Side chains at the interface of a minibinder and a Curtobacterium phosphodiesterase

The target is a phosphodiesterase, or possibly one domain of it, from an unclassified Curtobacterium: MHTEDASRVPFAAAAGALAAAGIAAVRAARRGRPVHPHGVALRGRIDWYRRAEPSGIGWIDDGAADGQVVEARLSRGIGLPAVLPDIWGLAVRATTPGGPADLLLAATGLGLPDRWMLRPARTPDGLRFTSLVPYRGALGPVLVAARALPGPTLPSDPSASAAVLDEGSWVLELLHAEPLGVWHPFARLVLARDAGTTDTDTGTRFDPMLRPLPGSGTYRWTRALREPSYAVAREGLAGSASVPLGTTRPLPR

The starting design is an 89-residue minibinder: LLSVQQVFDALMNRASEIADAPDADADSEKEGSGYALMAMSLVGMYTSKDSPVSDELYDILLDIFWDFLGGDKKAYRDARRFLEAVKAS

A model of the two together, with the target as the first chain:
Amino acid sequence: MHTEDASRVPFAAAAGALAAAGIAAVRAARRGRPVHPHGVALRGRIDWYRRAEPSGIGWIDDGAADGQVVEARLSRGIGLPAVLPDIWGLAVRATTPGGPADLLLAATGLGLPDRWMLRPARTPDGLRFTSLVPYRGALGPVLVAARALPGPTLPSDPSASAAVLDEGSWVLELLHAEPLGVWHPFARLVLARDAGTTDTDTGTRFDPMLRPLPGSGTYRWTRALREPSYAVAREGLAGSASVPLGTTRPLPR
Amino acid sequence: LLSVQQVFDALMNRASEIADAPDADADSEKEGSGYALMAMSLVGMYTSKDSPVSDELYDILLDIFWDFLGGDKKAYRDARRFLEAVKAS
């Protein structure tokens, strides 16, 4: 179909192709296994900064004067044993006057190209989380990120985070960017243990396509990039999951 | 030469054009995802939105698109034609 000629591939092009292949491979691997099977339920609030660079999304730009209550889930995406690195996820549901709004973020970098590269880690300490794909705003596409601020050391097992967060809060900064742009802080996200439940985790399903940020839209092309991992996560919450070892990747050649 | 920003915007706009069309189906959404994947892969090849995109990189993007869509010949021809039009703008 096509021929790769290694002598004609420049170093920068090869590095970019490897980053893109990494994104595609992670998406393909998530089709074959449960996503986010182990997590910890959190509650807290978003408090908007008084001044922020406009994004073109009302929920980001206008916020709420008294902040918004949130529920959240911090999770290991693949579900590997706690001794091993995993792909961490942070899901947030804000209570807005128009109904719930969902953010679904994954551990990545924040730079170029890092904001599209999933970043394995054993613990959630110092992680940065991005939406990977943009929301539709009035000024064009908008990425959302959360970066952890200094705070308690969170363990590699999400279930153990409940005890740690009895003693303090996990604080993150929320940011927005154009896809190729710099990140602009807009709010503080303060999370603590969800004391209203005896379970350490939650069955809540977070869906940014069904519950978009107020004043935003979605891009339908994001469904094919996101939906296989989302469907697997739904199935994983309903039952045990197995890793499909030795299977052909679903990504066509 | 066009900048990374210009090529990125063209690819992202094309992704939305295909996937958000009124009669789009799952195949259209996946084809649109292919254009978005090319856009994100382009960013992985450069660290600045103002960098010029060399002609050689378009073939690499098309290879990524081809692999993502499982060798869909029609989609590949359409993408090649689209990128030639972008280069000519």

The site combines the target's nonpolar Trp116, Pro134, Pro179, Leu180, Trp221 and Leu225 with its positively charged Arg136, Arg220 and Arg223. The binder meets it mainly through helices 1 and 2. All structures and changes in binding described here come from computation, not measurement.

What does Glu29Leu, in binder helix 2, do to the starting design? Predicted binding is much weaker. Glu29 lies against target Arg220 and forms salt bridges with it and Arg223, whereas the leucine variant cannot be placed reliably on the target. The likely cause is that a nonpolar side chain offers these arginines no opposite charge.

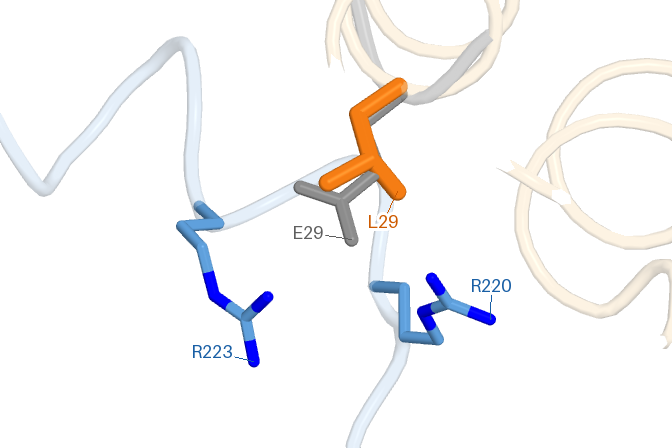
Glu29Leu overlaid on the earlier pose near target Arg220 and Arg223, with the old side chain gray, the new one orange and target residues blue. Each close-up shows one of several predicted models, with close polar atoms joined by dashes; the discussion ignores those that don't recur across predictions.

How does Trp66Tyr, in helix 3, compare with the start? Predicted affinity is about the same. The binder shifts, but neither aromatic side chain holds a lasting contact with the target, which may explain the tolerance. The starting design is kept.

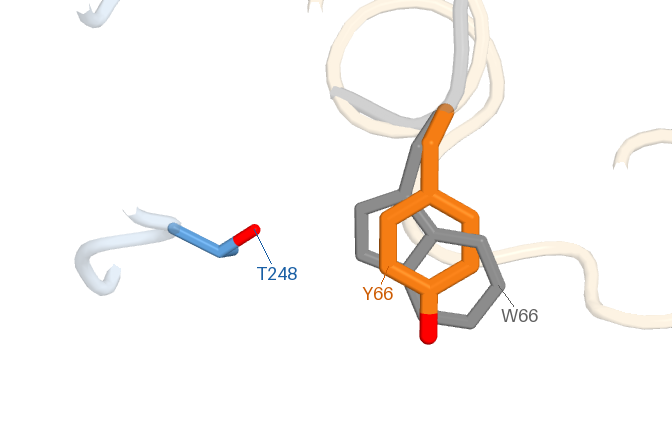
Trp66Tyr near target Thr248, with the old binder overlaid on the new pose.

What follows from Met12Phe + Ser16Asn + Leu57Thr? Predicted affinity increases greatly, and this becomes the best design so far. In helix 1, Met12 touches only target Trp221, while Phe12 also reaches Pro134, Pro141 and Tyr219. Asn16 keeps serine's contact with target Tyr219 and adds a hydrogen bond to Trp221. Position 57, in helix 3, has no consistent partner before or after.

As the binder moves, its Asp20 and Ala24 lose their hydrogen bonds to target Arg220. A phenyl ring among prolines and aromatics, together with the new hydrogen bond, plausibly outweighs that loss, though the trial isolates none of the substitutions.

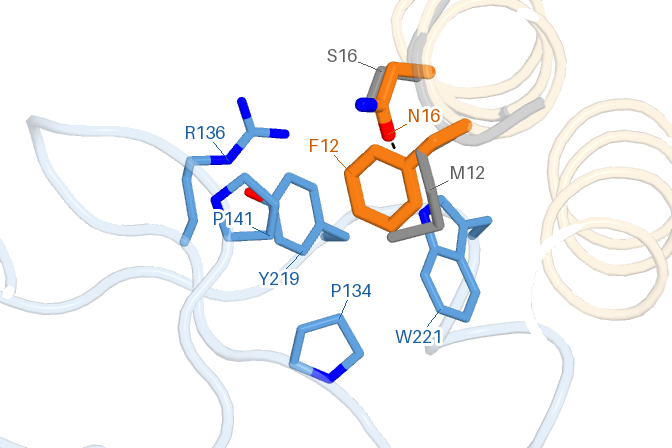
Met12Phe + Ser16Asn with target Pro134, Arg136, Pro141, Tyr219 and Trp221.

With those substitutions carried forward, what is the effect of Asp20Val in helix 1? It is predicted to destabilize the complex severely. Asp20 forms a salt bridge with target Arg136, and with valine no dependable binding arrangement emerges. Valine is similar in size but uncharged, which suggests that the charge pair matters.

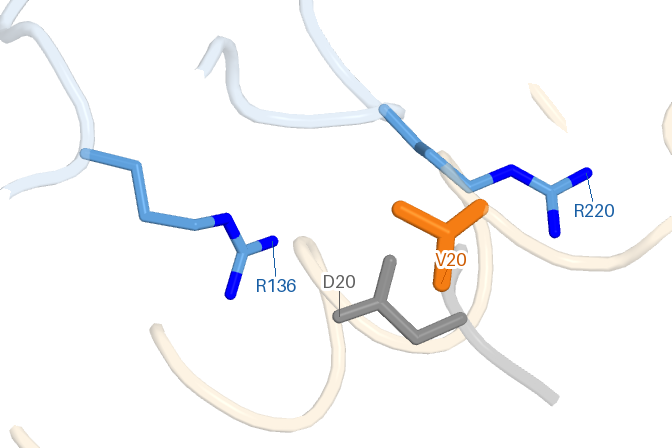
Asp20Val overlaid on the earlier pose beside target Arg136 and Arg220.

How does the design respond to Gln5Trp + Ala36Met + Asp59Tyr, in helices 1, 2 and 3 respectively? Predicted binding is far weaker. Trp5 and Met36 meet the same target residues as their predecessors, Leu180 and Trp221, and Tyr59 loses aspartate's faint contact with target His2. The binder moves, regaining some hydrogen bonds while its Met40 parts from target Ile23 and Trp221. Extra bulk may disturb the fit, but the responsible substitution cannot be singled out.

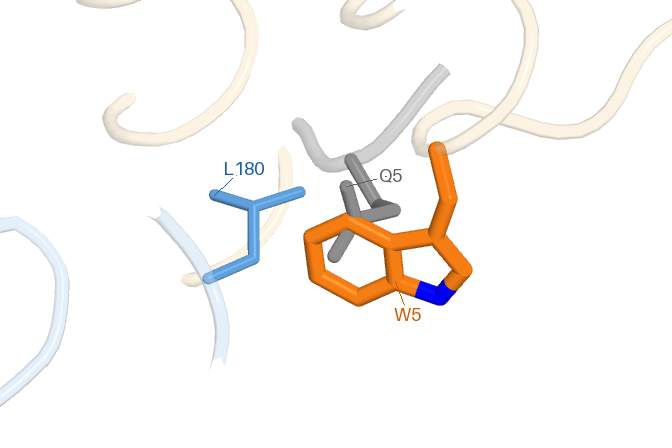
Gln5Trp beside target Leu180, with the old binder overlaid on the new pose.

What about Phe12Ile + Glu29Leu + Glu56Gln? Predicted affinity decreases sharply. The variant has no reliable placement, and it lacks the ring that meets target Pro134, Pro141, Tyr219 and Trp221, as well as the charge that pairs with Arg220 and Arg223. Glu56, in helix 3, only grazes target Arg8 beforehand. Since Glu29Leu alone is very costly in the starting design, it could account for this result without the others.

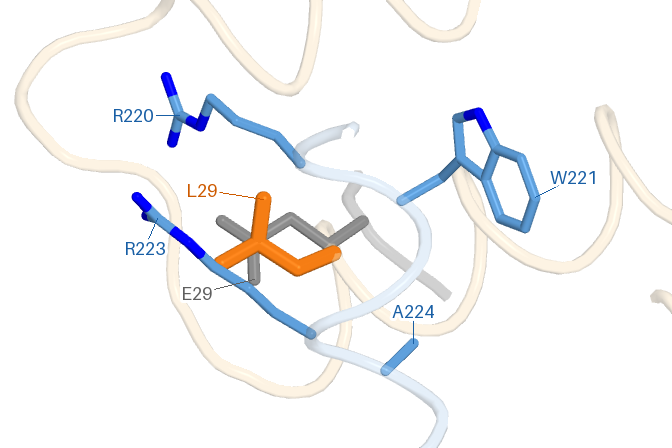
Glu29Leu overlaid on the earlier pose near target Arg220, Trp221, Arg223 and Ala224.

Where does Phe12Trp + Met40Arg + Met45Val lead? Predicted binding is much weaker. Trp12 retains phenylalanine's partners in a shifted complex. In helix 2, Arg40 keeps methionine's contact with target Trp116 but trades Ile23 and Trp221 for a salt bridge with Glu235, while position 45 moves from target Ala12 to Phe11. A charge in nonpolar surroundings may cost more than the salt bridge returns, although the other substitutions could contribute.

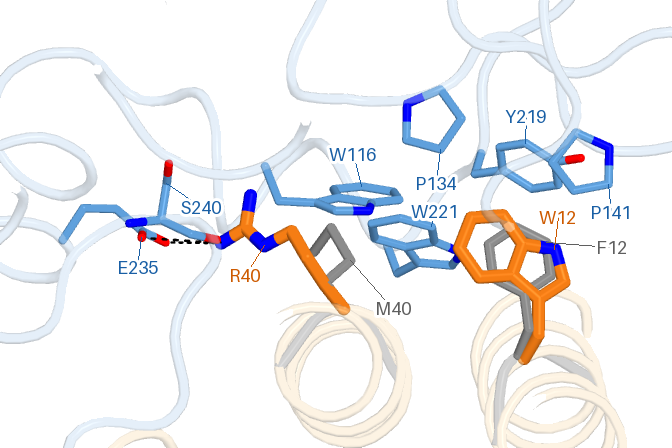
Phe12Trp + Met40Arg near target Trp116, Pro134, Tyr219, Trp221 and Glu235, with the old binder overlaid on the new pose.

What does Met40Val do alone? It is predicted to destabilize the complex greatly. Met40 reaches target Ile23, Trp116 and Trp221, but Val40 maintains no contact and the binder shifts. The short, branched side chain probably cannot span the gap.

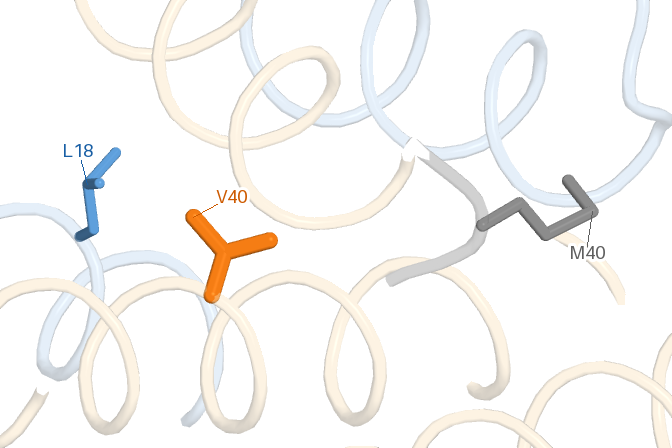
Met40Val near target Leu18, with the old binder overlaid on the new pose.

How does Val43Ile, a turn further along helix 2, fare? Predicted binding is stronger, making this the best design so far. Both side chains touch target Trp116 and Leu180, but isoleucine exchanges Leu112 for Arg115 and Pro179. In the adjusted pose, binder Ser33 gains a hydrogen bond to the backbone of target Trp221, while binder Met40 and Met45 give up some packing. The extra carbon appears to fill this largely nonpolar patch better.

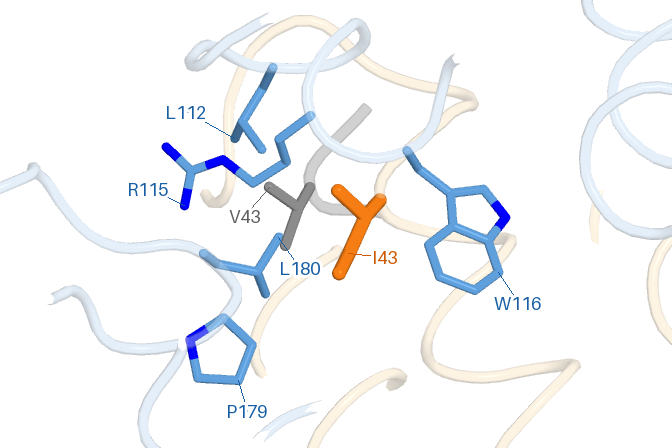
Val43Ile among target Leu112, Arg115, Trp116, Pro179 and Leu180.

With Ile43 in place, what comes of Met40Leu? Predicted affinity decreases steeply. Met40 now rests against target Trp116 and Pro134, and the leucine variant yields no trustworthy pose. Leucine and valine are both nonpolar, so the position seems to need methionine's slender, flexible reach as well as its lack of charge.

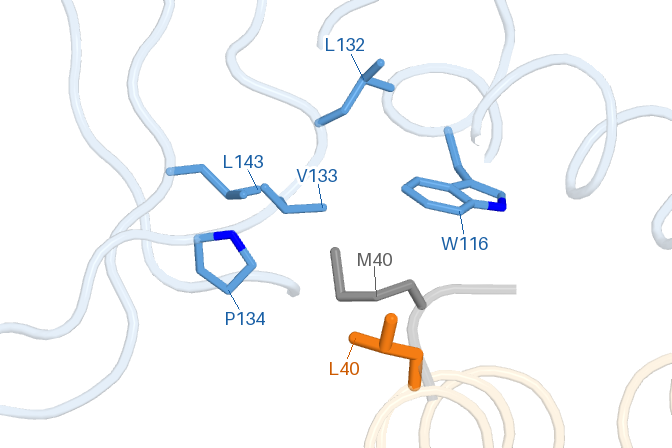
Met40Leu overlaid on the earlier pose among target Trp116, Leu132, Val133, Pro134 and Leu143.

What happens with Ser54Arg, in the loop before helix 3? Predicted binding is far weaker. Ser54 just brushes target Arg8, and Arg54 finds no regular partner. The binder shifts, losing contacts that include its Val4 with target Leu180 and its Ser33 hydrogen bond, though its Asp67 gains a salt bridge with target Arg234. Repulsion from target Arg8 is a possible cause.

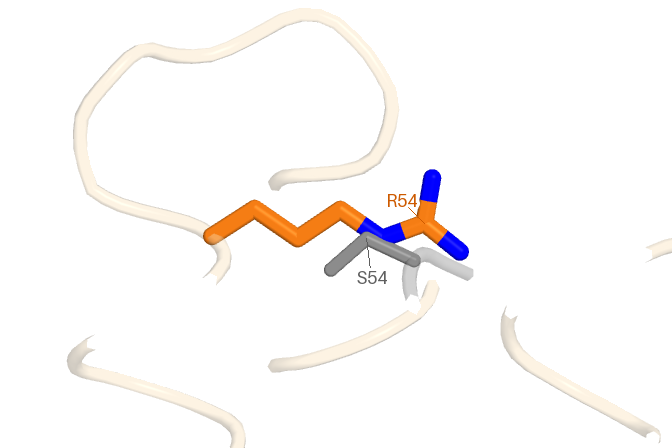
Ser54Arg, with the old binder overlaid on the new pose and no target residue near enough to draw.

How does Asp67Ser, in helix 3, affect the complex? It is predicted to destabilize it substantially. Asp67 has no persistent contact in the best design so far, whereas Ser67 hydrogen-bonds to the backbone of target Gly246. The repositioned binder also gains contacts with target Leu225, Tyr230 and Leu251, and loses its Ser33 hydrogen bond. These changes do not readily explain so large a penalty.

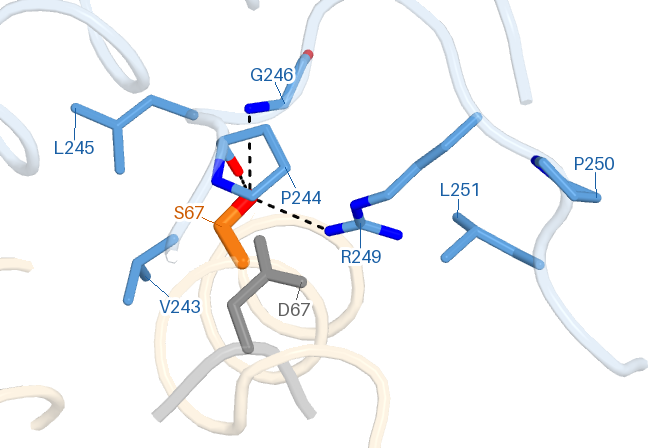
Asp67Ser with nearby target residues, including Leu245, Gly246 and Leu251.

What is the result of the loop substitution Ser51Leu? Predicted affinity is essentially unchanged, and the substitution is not kept. Serine's hydrogen bond to target Ser7 disappears, as does binder Leu37's contact with target Ile23, and Leu51 supplies no replacement. The hydrogen bond may be worth little because water can satisfy the same groups.

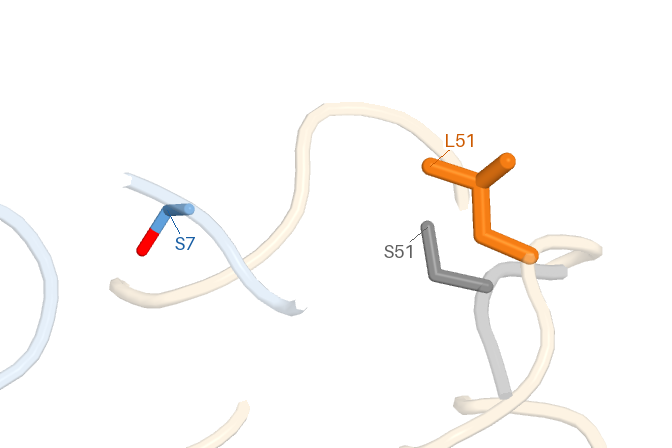
Ser51Leu beside target Ser7.

Back in helix 1, what does Asp20Trp do? Predicted binding is much weaker. The salt bridge with target Arg136 is no longer possible, and the variant's placement is uncertain. A large aromatic side chain serves no better than valine, which supports the inference that negative charge is what counts here.

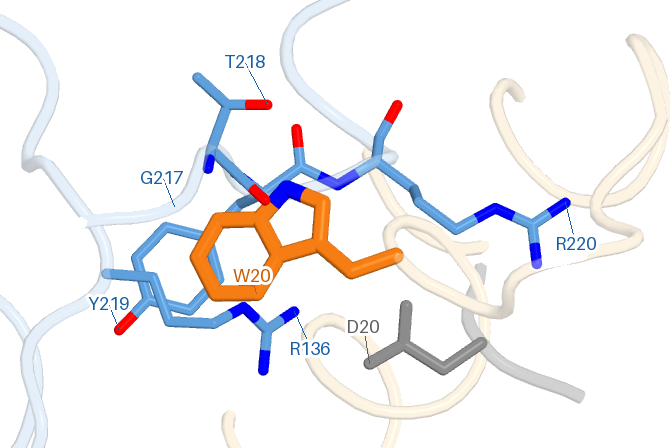
Asp20Trp overlaid on the earlier pose near target Arg136, Gly217, Thr218, Tyr219 and Arg220.

And Ala21Asp, in the adjoining loop? Predicted binding stays about level, so Ala21 remains. Either side chain makes only glancing contact with target Arg220. An acid near an arginine presumably adds little unless it is positioned to pair with it.

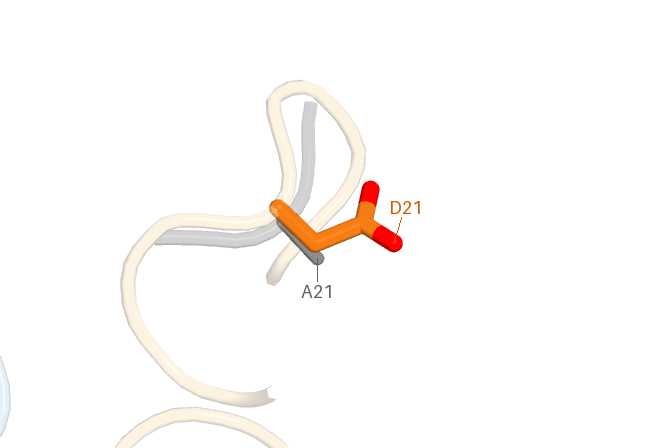
Ala21Asp, with no target residue near enough to draw.

What does Ser33Ala change in helix 2? Predicted affinity increases, and this becomes the best design so far. Alanine gives up the hydrogen bond to the backbone of target Trp221, but still nestles against Trp221 and Leu225 and adds Ala224. Elsewhere, binder Ala19 loses touch with target Arg220. A methyl group may suit this nonpolar spot better than a hydroxyl, and alanine's preference for helices could also help.

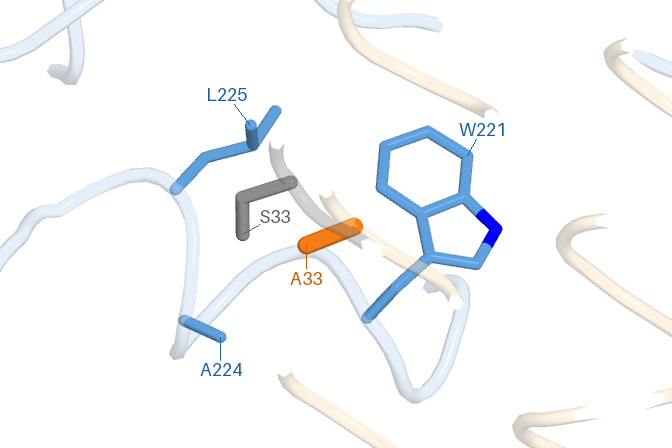
Ser33Ala against target Trp221, Ala224 and Leu225.

How does Phe8Met + Glu56Thr + Phe68Leu compare with that design? Predicted binding is far weaker. In helix 1, Met8 keeps phenylalanine's contacts with target Pro179 and Leu180. Glu56 by now has a salt bridge with target Arg8, whereas Thr56 merely skims target Ala12, and position 68 in helix 3 moves from target Leu225 to Tyr230. The shift also separates binder Phe12 from target Tyr219 and binder Ile43 from target Leu180, and brings binder Arg80 near the like-charged target Arg253. Poorer packing and charge pairing may both contribute, but no single substitution can be blamed.

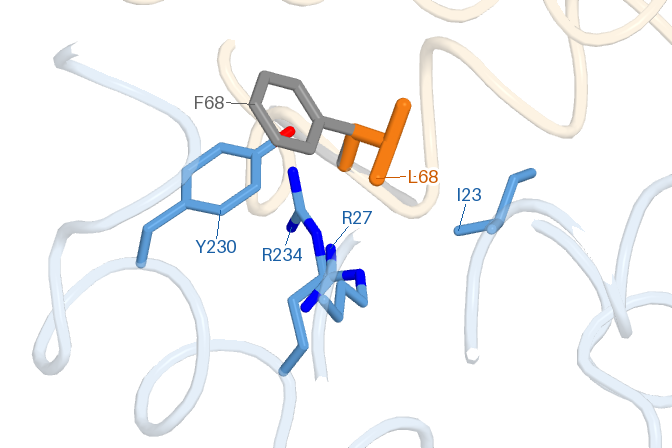
Phe68Leu near target Ile23, Arg27, Tyr230 and Arg234, with the old binder overlaid on the new pose.

The best design overall carries Met12Phe + Ser16Asn + Ser33Ala + Val43Ile + Leu57Thr, with a confidently modelled interface and much stronger predicted binding than the start: LLSVQQVFDALFNRANEIADAPDADADSEKEGAGYALMAMSLIGMYTSKDSPVSDETYDILLDIFWDFLGGDKKAYRDARRFLEAVKAS

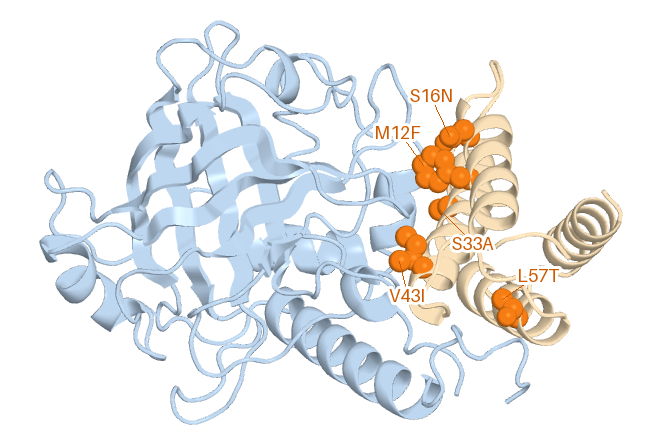
The whole final complex, with the target pale blue, the binder pale orange and side chains that differ from the start as orange spheres.

For this target, the predictions favor closely fitted nonpolar side chains supported by well-placed acids. Around target Trp221, they favor a small alanine at binder position 33, along with aromatic Phe12 and hydrogen-bonding Asn16, whose benefit is seen only jointly with Leu57Thr. Against target Trp116, they favor flexible methionine at position 40 and isoleucine at 43, which shares target Pro179 and Leu180 with binder Phe8. Binder Asp20 and Glu29 are best kept acidic, facing target Arg136 and Arg220.

The predictions argue against nonpolar replacements for those acids, branched side chains at position 40, arginine at 54 and serine at 67. Less directly, since these come bundled with other substitutions, they discourage a positive charge at 40 and added bulk at 5 and 36.